# Fitting a minibinder to UPS2

A tryptophan sat on a helix at one side of this binding site, offering a broad aromatic face to a partner. It belonged to the target, protein UPS2 from the Colletotrichum orbiculare species complex, and the partner was a 63-residue minibinder. All structures and binding effects here were computed, and only experiments could confirm them.

Target sequence: MKVFSNAVTFNYSWEEVSTANWRKYCPWNDKATHVIAVDTLARNVDAATGILRTERLITCKQSAPEWMKTIMGPGMETSQVFETSYVDPKNKTVTMVSQNITWCNLVTCRETVIYKPIGANQTEFVQDAQITALCGGWQKIRNSIEDTLVKRFRENAVKGKEGFETVLAMSRRVFAEEREREQRMRQGMAA

Starting binder: GSRDRDNMTASDREAERTHRRIPELLRLLRENDDEGSAEYRRLMRELFAAILRYIALEMFYPF

Structure prediction before any mutation:
Amino acid sequence: MKVFSNAVTFNYSWEEVSTANWRKYCPWNDKATHVIAVDTLARNVDAATGILRTERLITCKQSAPEWMKTIMGPGMETSQVFETSYVDPKNKTVTMVSQNITWCNLVTCRETVIYKPIGANQTEFVQDAQITALCGGWQKIRNSIEDTLVKRFRENAVKGKEGFETVLAMSRRVFAEEREREQRMRQGMAA
Amino acid sequence: GSRDRDNMTASDREAERTHRRIPELLRLLRENDDEGSAEYRRLMRELFAAILRYIALEMFYPF
């Protein structure tokens, strides 16, 4: 088992981040074009705590060369990840736990992401990924695969931060434009 | 040049090399008529490791 850990500060309020997070895979995010479907499987609010729990199935497009289709059969053009998220407005946290479904018998990647405020206009993103190669065989092969995935997670964390920054910037702009439109309408009605 | 904006990572380059190597290994295994040989077993181990490496590099949902 190997662990990738990362922490990033976004110069946006928790309210901005928690709202924009629902649009992370929208077309504004040019770093997430491989995400082709997001399906909500369950959504419930816990009456005692007010915590919103959401289960989603995320489908990614991926490369499937001819040798892979020959060896492994059809269905290699997509991969799927299961995500459970918890939005706690009382304590101002968003927690997301995800795990790969595709290839989970060979390699397990379990990711935990937490967003929490560290200031009125700053939100901390903390990411941990636990990577375990489950394929039978020699320890050196398992270690090599785990090391490869840690490296890939590190590279993709840079892209993910850039992509979500774009979503945050666009979300802020849209809400600012809507507030100005509403102010002009109220001022026009009051005048 | 104009292509220096090609943002291939080190992992992207490794995936490309692995993608090219796997068909070569498959060809070498088909051409080896002694499936009990040490060379055949070596090629099979290399093939298995290459397939898993490609899966790790290309098939997982990143981030």
């Amino acid at each position: 088992m190997k662990v990738f850990s990362n922490a990033v500060t976004f110069n946006y309020s928790w309210e901005e981040v928690s709202t924009a997070n629902w649009r992370k895979y929208c077309p504004w995010n040019d770093k997430a074009t491989h995400v082709i479907a997001v399906d909500t499987l369950a959504r419930n609010v816990d009456a005692a705590t007010g915590i919103l729990r959401t289960e989603r199935l995320i489908t990614c497009k991926q490369s499937a060369p001819e040798w892979m289709k020959t060896i492994m059969g059809p269905g290699m053009e997509t991969s799927q990840v299961f995500e459970t998220s918890y939005v706690d407005p009382k304590n101002k946290t968003v927690t997301m736990v995800s795990q790969n479904i595709t290839w989970c018998n060979l390699v397990t990647c379990r990711e935990t992401v937490i967003y929490k405020p560290i200031g009125a206009n700053q939100t901390e993103f903390v990411q941990d990924a636990q990577i375990t190669a489950l394929c039978g065989g020699w320890q050196k092969i398992r270690n090599s695969i785990e090391d490869t995935l840690v490296k890939r997670f590190r590279e993709n964390a840079v892209k993910g931060k850039e992509g979500f920054e774009t979503v945050l910037a666009m979300s802020r702009r849209v809400f600012a434009e809507e507030r100005e439109r509403e102010q002009r309408m109220r001022q026009g009605m009051a005048a | 040049g104009s292509r220096d904006r090609d943002n291939m990572t080190a992992s992207d380059r490794e995936a490309e090399r692995t993608h090219r190597r796997i068909p070569e290994l498959l060809r070498l295994l088909r051409e080896n008529d002694d499936e009990g040989s040490a060379e055949y077993r070596r090629l099979m181990r290399e093939l298995f490791a290459a397939i898993l490496r490609y899966i790790a590099l290309e098939m997982f949902y990143p981030f």

That tryptophan was W67, and the binder's second and third helices met around it. The third helix also ran along the target helix bearing I145, T148, L149 and R152, while the binder's tail, residues 59 to 63, reached toward the target's strands and loops.

Each candidate added binder mutations to the parent, the leading design at that point, and was compared with it.

## 1. T9D, M59W, F60Y

T9D, M59W and F60Y together came out behind in the prediction. D9 lost threonine's hydrogen bonds to the target's R152 and E155. The bulkier W59 left methionine's place by the target's M68, M76 and W103 and met N100 and C109, former partners of F60, while Y60 lay against H34. The tail's reshuffling may have been costly.

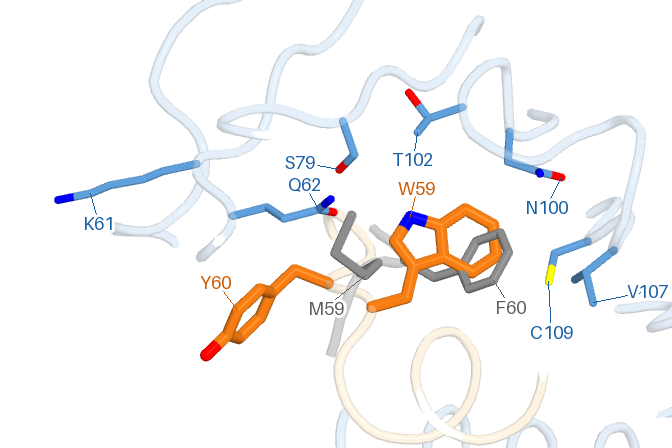
M59W and F60Y near the target's Q62, N100, V107 and C109, with old side chains gray, new ones orange and target residues blue. Throughout, dashed lines are the polar contacts of just the one model drawn; the discussion ignores those that don't recur across predictions.

## 2. L52M, Y54Q, A56R, Y61F

With L52M, Y54Q, A56R and Y61F, predicted affinity was far lower, and the binder could not be placed reliably. Y54Q removed a ring from the target's P65, W67 and M68, and A56R put a long, charged side chain where alanine had met L149. Either could plausibly have spoiled a nonpolar contact.

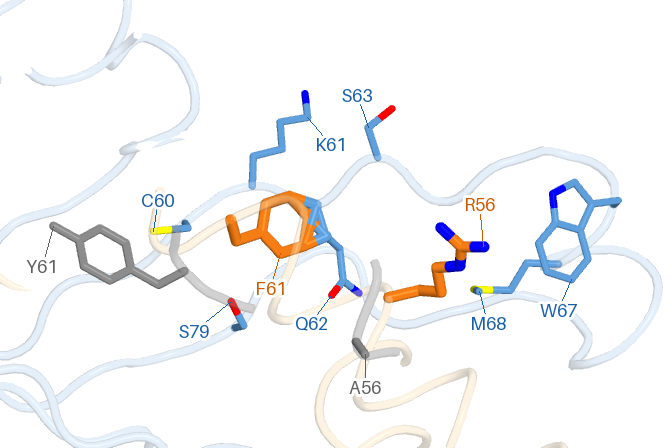
Y61F and A56R with the target's C60, Q62, W67 and M68.

## 3. R53Y, I55F, F63Y

R53Y, I55F and F63Y were predicted to destabilize the complex greatly. In the parent, I55 had rested against the target's W103, and F63 against K24, F125 and G160. Larger side chains may have crowded those spots, but no dependable structure emerged to show it.

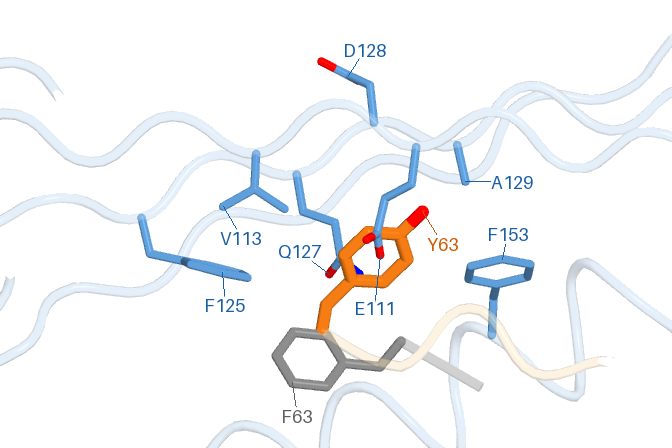
F63Y, laid onto the parent's pose, near the target's V113, F125 and F153.

## 4. M59H

M59H alone was predicted to impair binding severely, leaving the binder's placement uncertain. The flexible methionine had fitted among the target's Q62, M68, M76 and W103. In this parent, a stiffer, more polar ring apparently could not stand in for it.

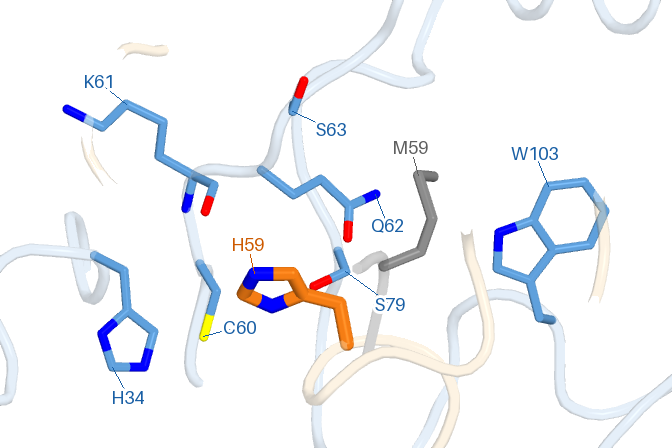
M59H, overlaid on the parent's pose, with the target's Q62, S79 and W103.

## 5. H19D, I22V, M59K, P62S

Combining H19D, I22V, M59K and P62S lowered predicted affinity and gave no trustworthy pose. H19 and I22 had both touched the target's W67, and P62 had met H34 and N156. M59K brought a charge to a largely nonpolar spot, one possible liability among these changes.

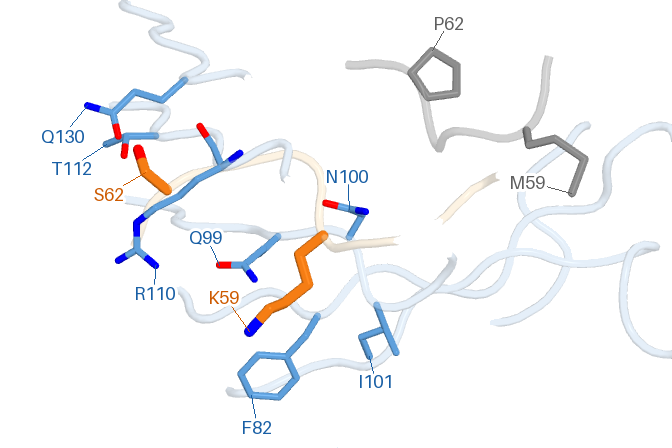
M59K and P62S, superimposed on the parent's pose, with the target's F82, N100 and R110.

## 6. A10P, H19S, M59G

The candidate carrying A10P, H19S and M59G fell behind in the prediction, with its docking unresolved. A10 had only brushed the target. Likelier costs were shortening H19, which had hydrogen-bonded to the target's W67, and removing the side chain at 59.

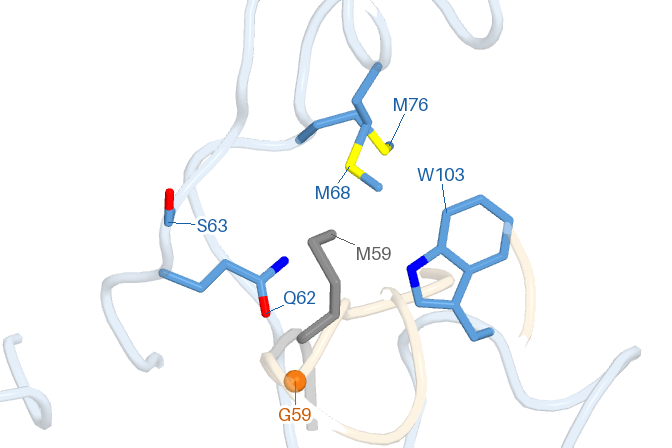
M59G, placed on the parent's pose, beside the target's M68, M76 and W103.

## 7. T9R, F48Y, L52I, R53K

T9R, F48Y, L52I and R53K were predicted to impair binding. I52 kept leucine's partners, K53 stayed marginal, and Y48 hydrogen-bonded to the target's G136 backbone. R9 gained a hydrogen bond to N156 but brought its positive charge close to the target's R152 and K159, a repulsion that may have outweighed the gains.

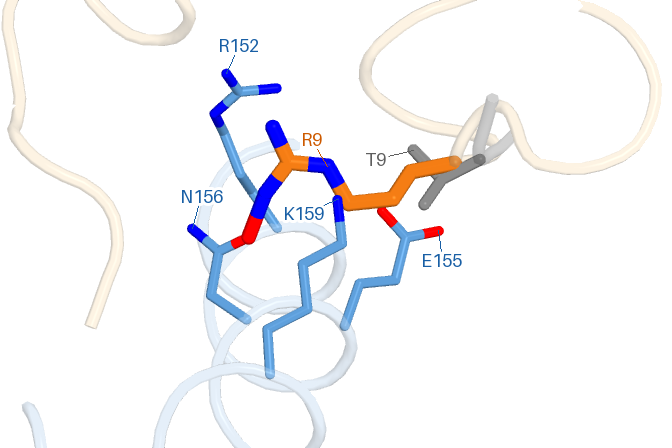
T9R among the target's R152, E155, N156 and K159.

## 8. M59H, P62Y, F63K

Predicted affinity dropped sharply with M59H, P62Y and F63K, and no clear binding arrangement was found. The binder's tail lost the phenylalanine that had met the target's F125, but M59H had already done comparable harm alone, so the other mutations could not be judged.

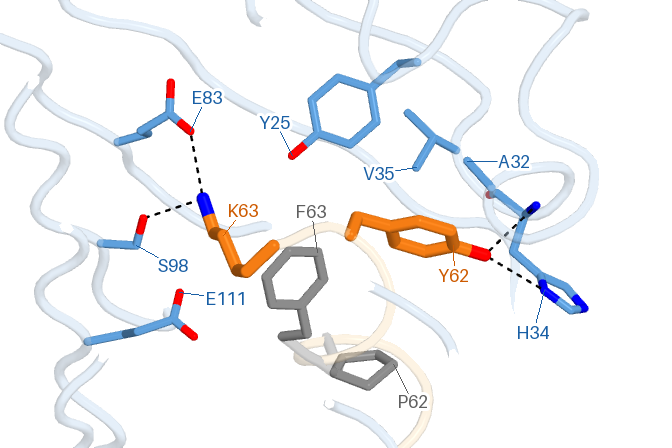
F63K and P62Y near the target's Y25, H34, E83 and E111.

## 9. E14A, P23A, A56S, Y61P

E14A, P23A, A56S and Y61P were predicted to destabilize the complex, whose geometry became uncertain. They removed a salt bridge to the target's K151, trimmed a residue touching W67, added a hydroxyl beside L149 and took a ring away from C60 and V81. These costs could not be separated.

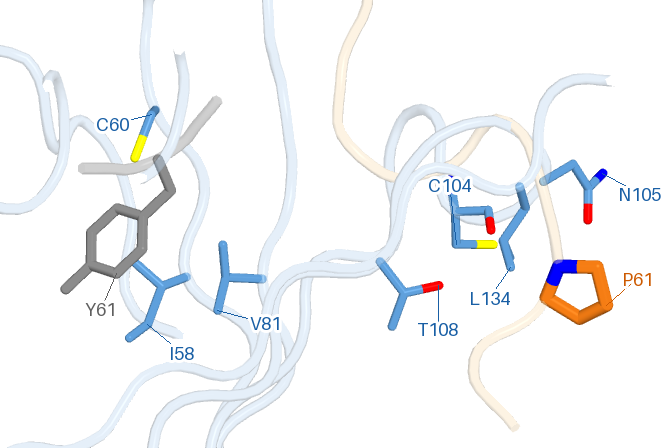
Y61P, set onto the parent's pose, with the target's I58, C60 and V81.

## 10. A10P, A49F, E58T, F63Q

A10P, A49F, E58T and F63Q came out ahead in the prediction, and this candidate became the parent. P10 remained peripheral, while the larger F49 reached the target's I141. Q63 lay against N156 and hydrogen-bonded to K24 through its own backbone.

The binder's E58 and D12 salt bridges to the target's R152 both disappeared, but the backbone of M59 now bonded to that arginine. Added nonpolar contact may have helped, though no single mutation could take the credit.

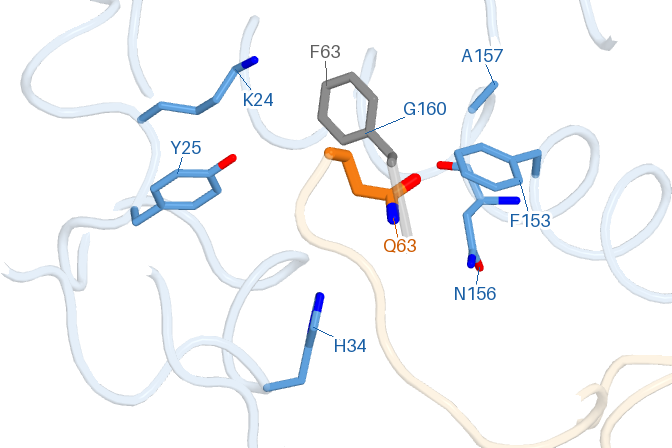
F63Q near the target's K24, F153, N156 and G160.

## 11. Y54E, A56L, P62G

Y54E, A56L and P62G finished far behind in the prediction, without a credible pose. Glutamate put a charge where Y54 had covered the target's P65, W67 and M68. Leucine may have been too long for alanine's space against I145, T148 and L149, and glycine probably loosened the tail.

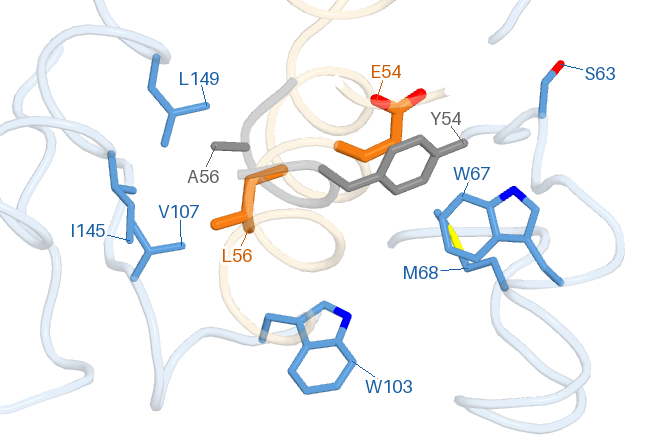
A56L and Y54E with the target's W67, M68, I145 and L149.

## 12. P23V

P23V alone was predicted to improve binding and was carried forward. Valine touched the target's W67 less than proline had, but the binder's L26 shifted from I71 onto W67, and its R53 gained a hydrogen bond to S144. The binder's Y54 lost one to the target's S63.

These exchanges did not clearly explain the gain. Replacing a proline inside the second helix restored a backbone hydrogen-bond donor, which may have let the helix settle better.

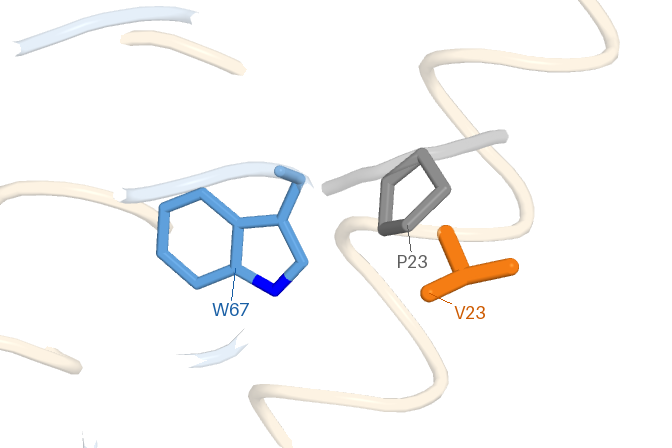
P23V beside the target's W67.

## 13. R45H, A56G, L57M, Y61F

R45H, A56G, L57M and Y61F were predicted to impair binding heavily, and the binder had no settled position. A56 and L57 had both met the target's T148 and bonded to R152 through their backbones, so a flexible glycine may have unsettled this stretch. Y61F also removed a hydroxyl where tyrosine had hydrogen-bonded to the target's S98 and Q99.

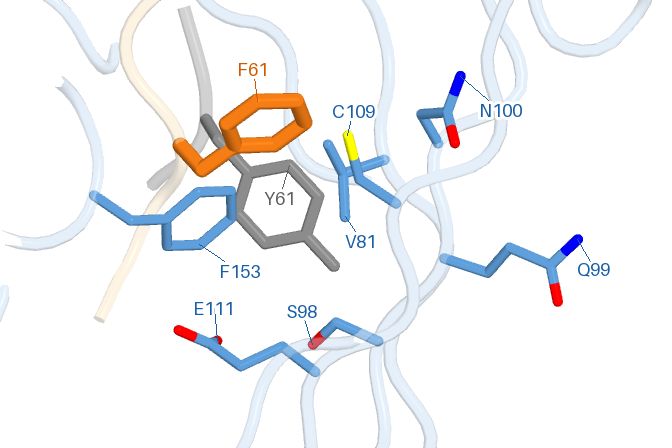
Y61F among the target's S98, Q99, N100 and F153.

## 14. R53M, M59H, P62S

Predicted affinity rose with R53M, M59H and P62S, making this the new parent. M53 traded hydrogen bonds for packing against the target's S144 and T148, and S62 met F153. H59 sat by the target's Q62, M68 and W103 and hydrogen-bonded to the M76 backbone, while the binder's F60 returned to N100 and W103.

M59H had been very damaging alone in candidate 4, so its effect apparently depended on the surrounding sequence. Perhaps a tail without proline could accommodate it.

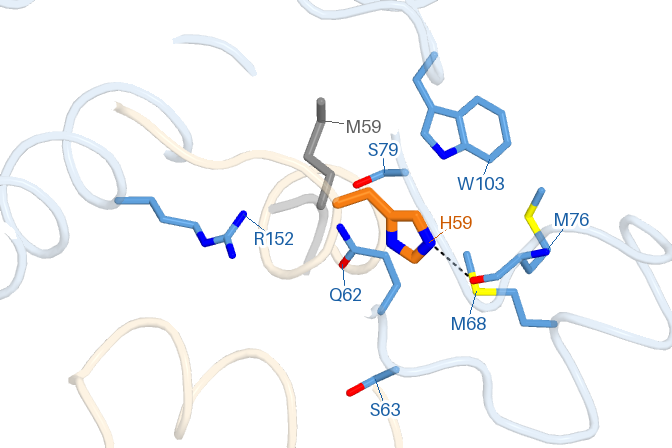
M59H with the target's Q62, M68, M76 and W103.

## 15. E14F, L26Q, Y54H

E14F, L26Q and Y54H left predicted affinity much lower and the pose in doubt. E14F removed the salt bridge to the target's K151, and the other mutations made two of W67's neighbors more polar. Every candidate that replaced Y54 had fallen far behind, although none changed it alone.

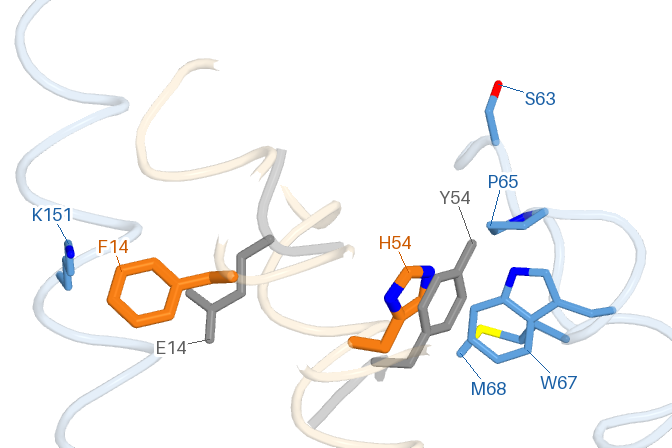
Y54H and E14F with the target's P65, W67, M68 and K151.

## 16. H19D, E31Q, A56V

H19D, E31Q and A56V were predicted to stabilize the complex, and all were kept. D19 preserved histidine's contacts with the target's P65 and W67, and position 31 stayed off the interface. Where alanine had met only the target's L149, V56 also reached I145 and T148 and bonded to R152 through its backbone. A snugger nonpolar fit was a plausible cause, but it was not tested separately.

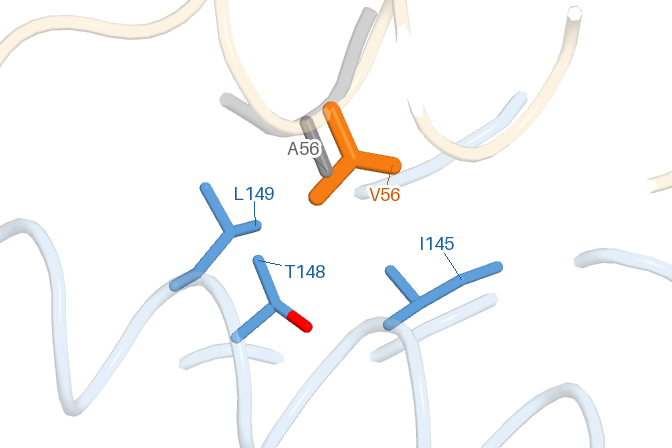
A56V against the target's I145, T148 and L149.

## 17. L57V, T58Q, S62Y, Q63N

L57V, T58Q, S62Y and Q63N came out behind in the prediction. V57 and Y62 kept the old partners, and Q58 gained hydrogen bonds to the target's S63 and R152. The shorter N63, however, lost glutamine's hold on the target's S98, E111 and V113, which may have decided the result.

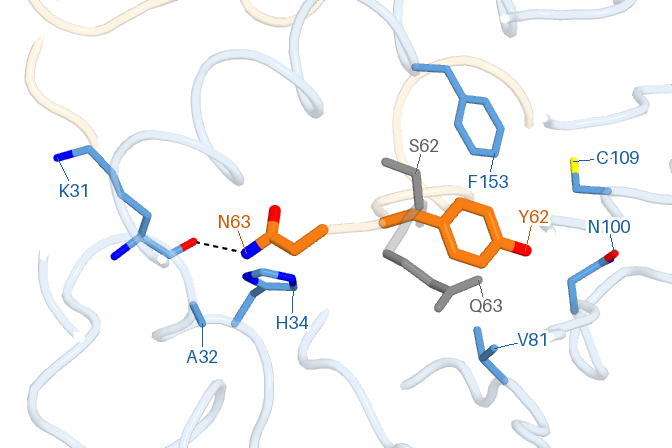
Q63N and S62Y near the target's H34, V81, N100 and F153.

## What the predictions favored

Candidate 16 was the best overall, far ahead of the start in the prediction and with a confidently modelled interface.

Final binder: GSRDRDNMTPSDREAERTDRRIVELLRLLRQNDDEGSAEYRRLMRELFFAILMYIVLTHFYSQ

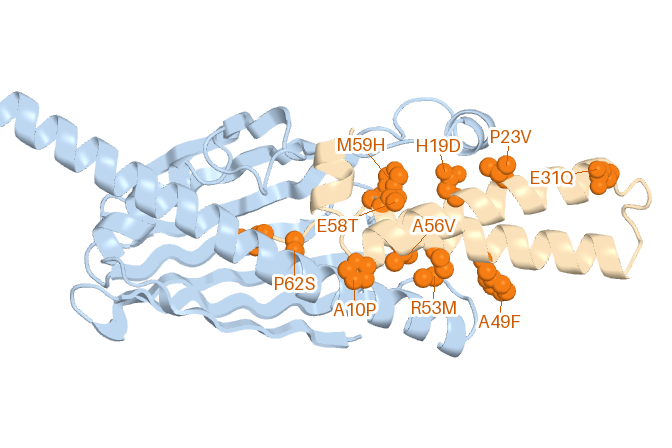
The final complex, with the target pale blue, the binder pale orange and side chains that differ from the start as orange spheres.

The predictions favored surrounding the target's W67 with the binder's aromatic Y54, aliphatic I22, L26 and I51, and a hydrogen-bonding residue at 19. Valine was preferred to proline at 23.

Along the target's helix from S144 to R152, they favored nonpolar side chains at binder positions 52, 53, 56 and 57, with backbone hydrogen bonds to R152. Position 56 seemed to suit a compact one such as valine, since arginine, leucine, serine and glycine appeared only in candidates that fell behind. Nearby, the binder's E14 paired with K151 and its T9 with E155.

In the tail, the favored arrangement put F60 against the target's W103, V107 and L149, kept tyrosine at 61, and extended Q63 to S98 and E111. Position 59 took methionine or, in a suitable background, histidine.

Because most mutations came in groups, the warnings remained tentative. The predictions argued against replacing Y54, removing the E14 salt bridge, shortening Q63 and placing a positive charge at position 9, beside the target's R152 and K159.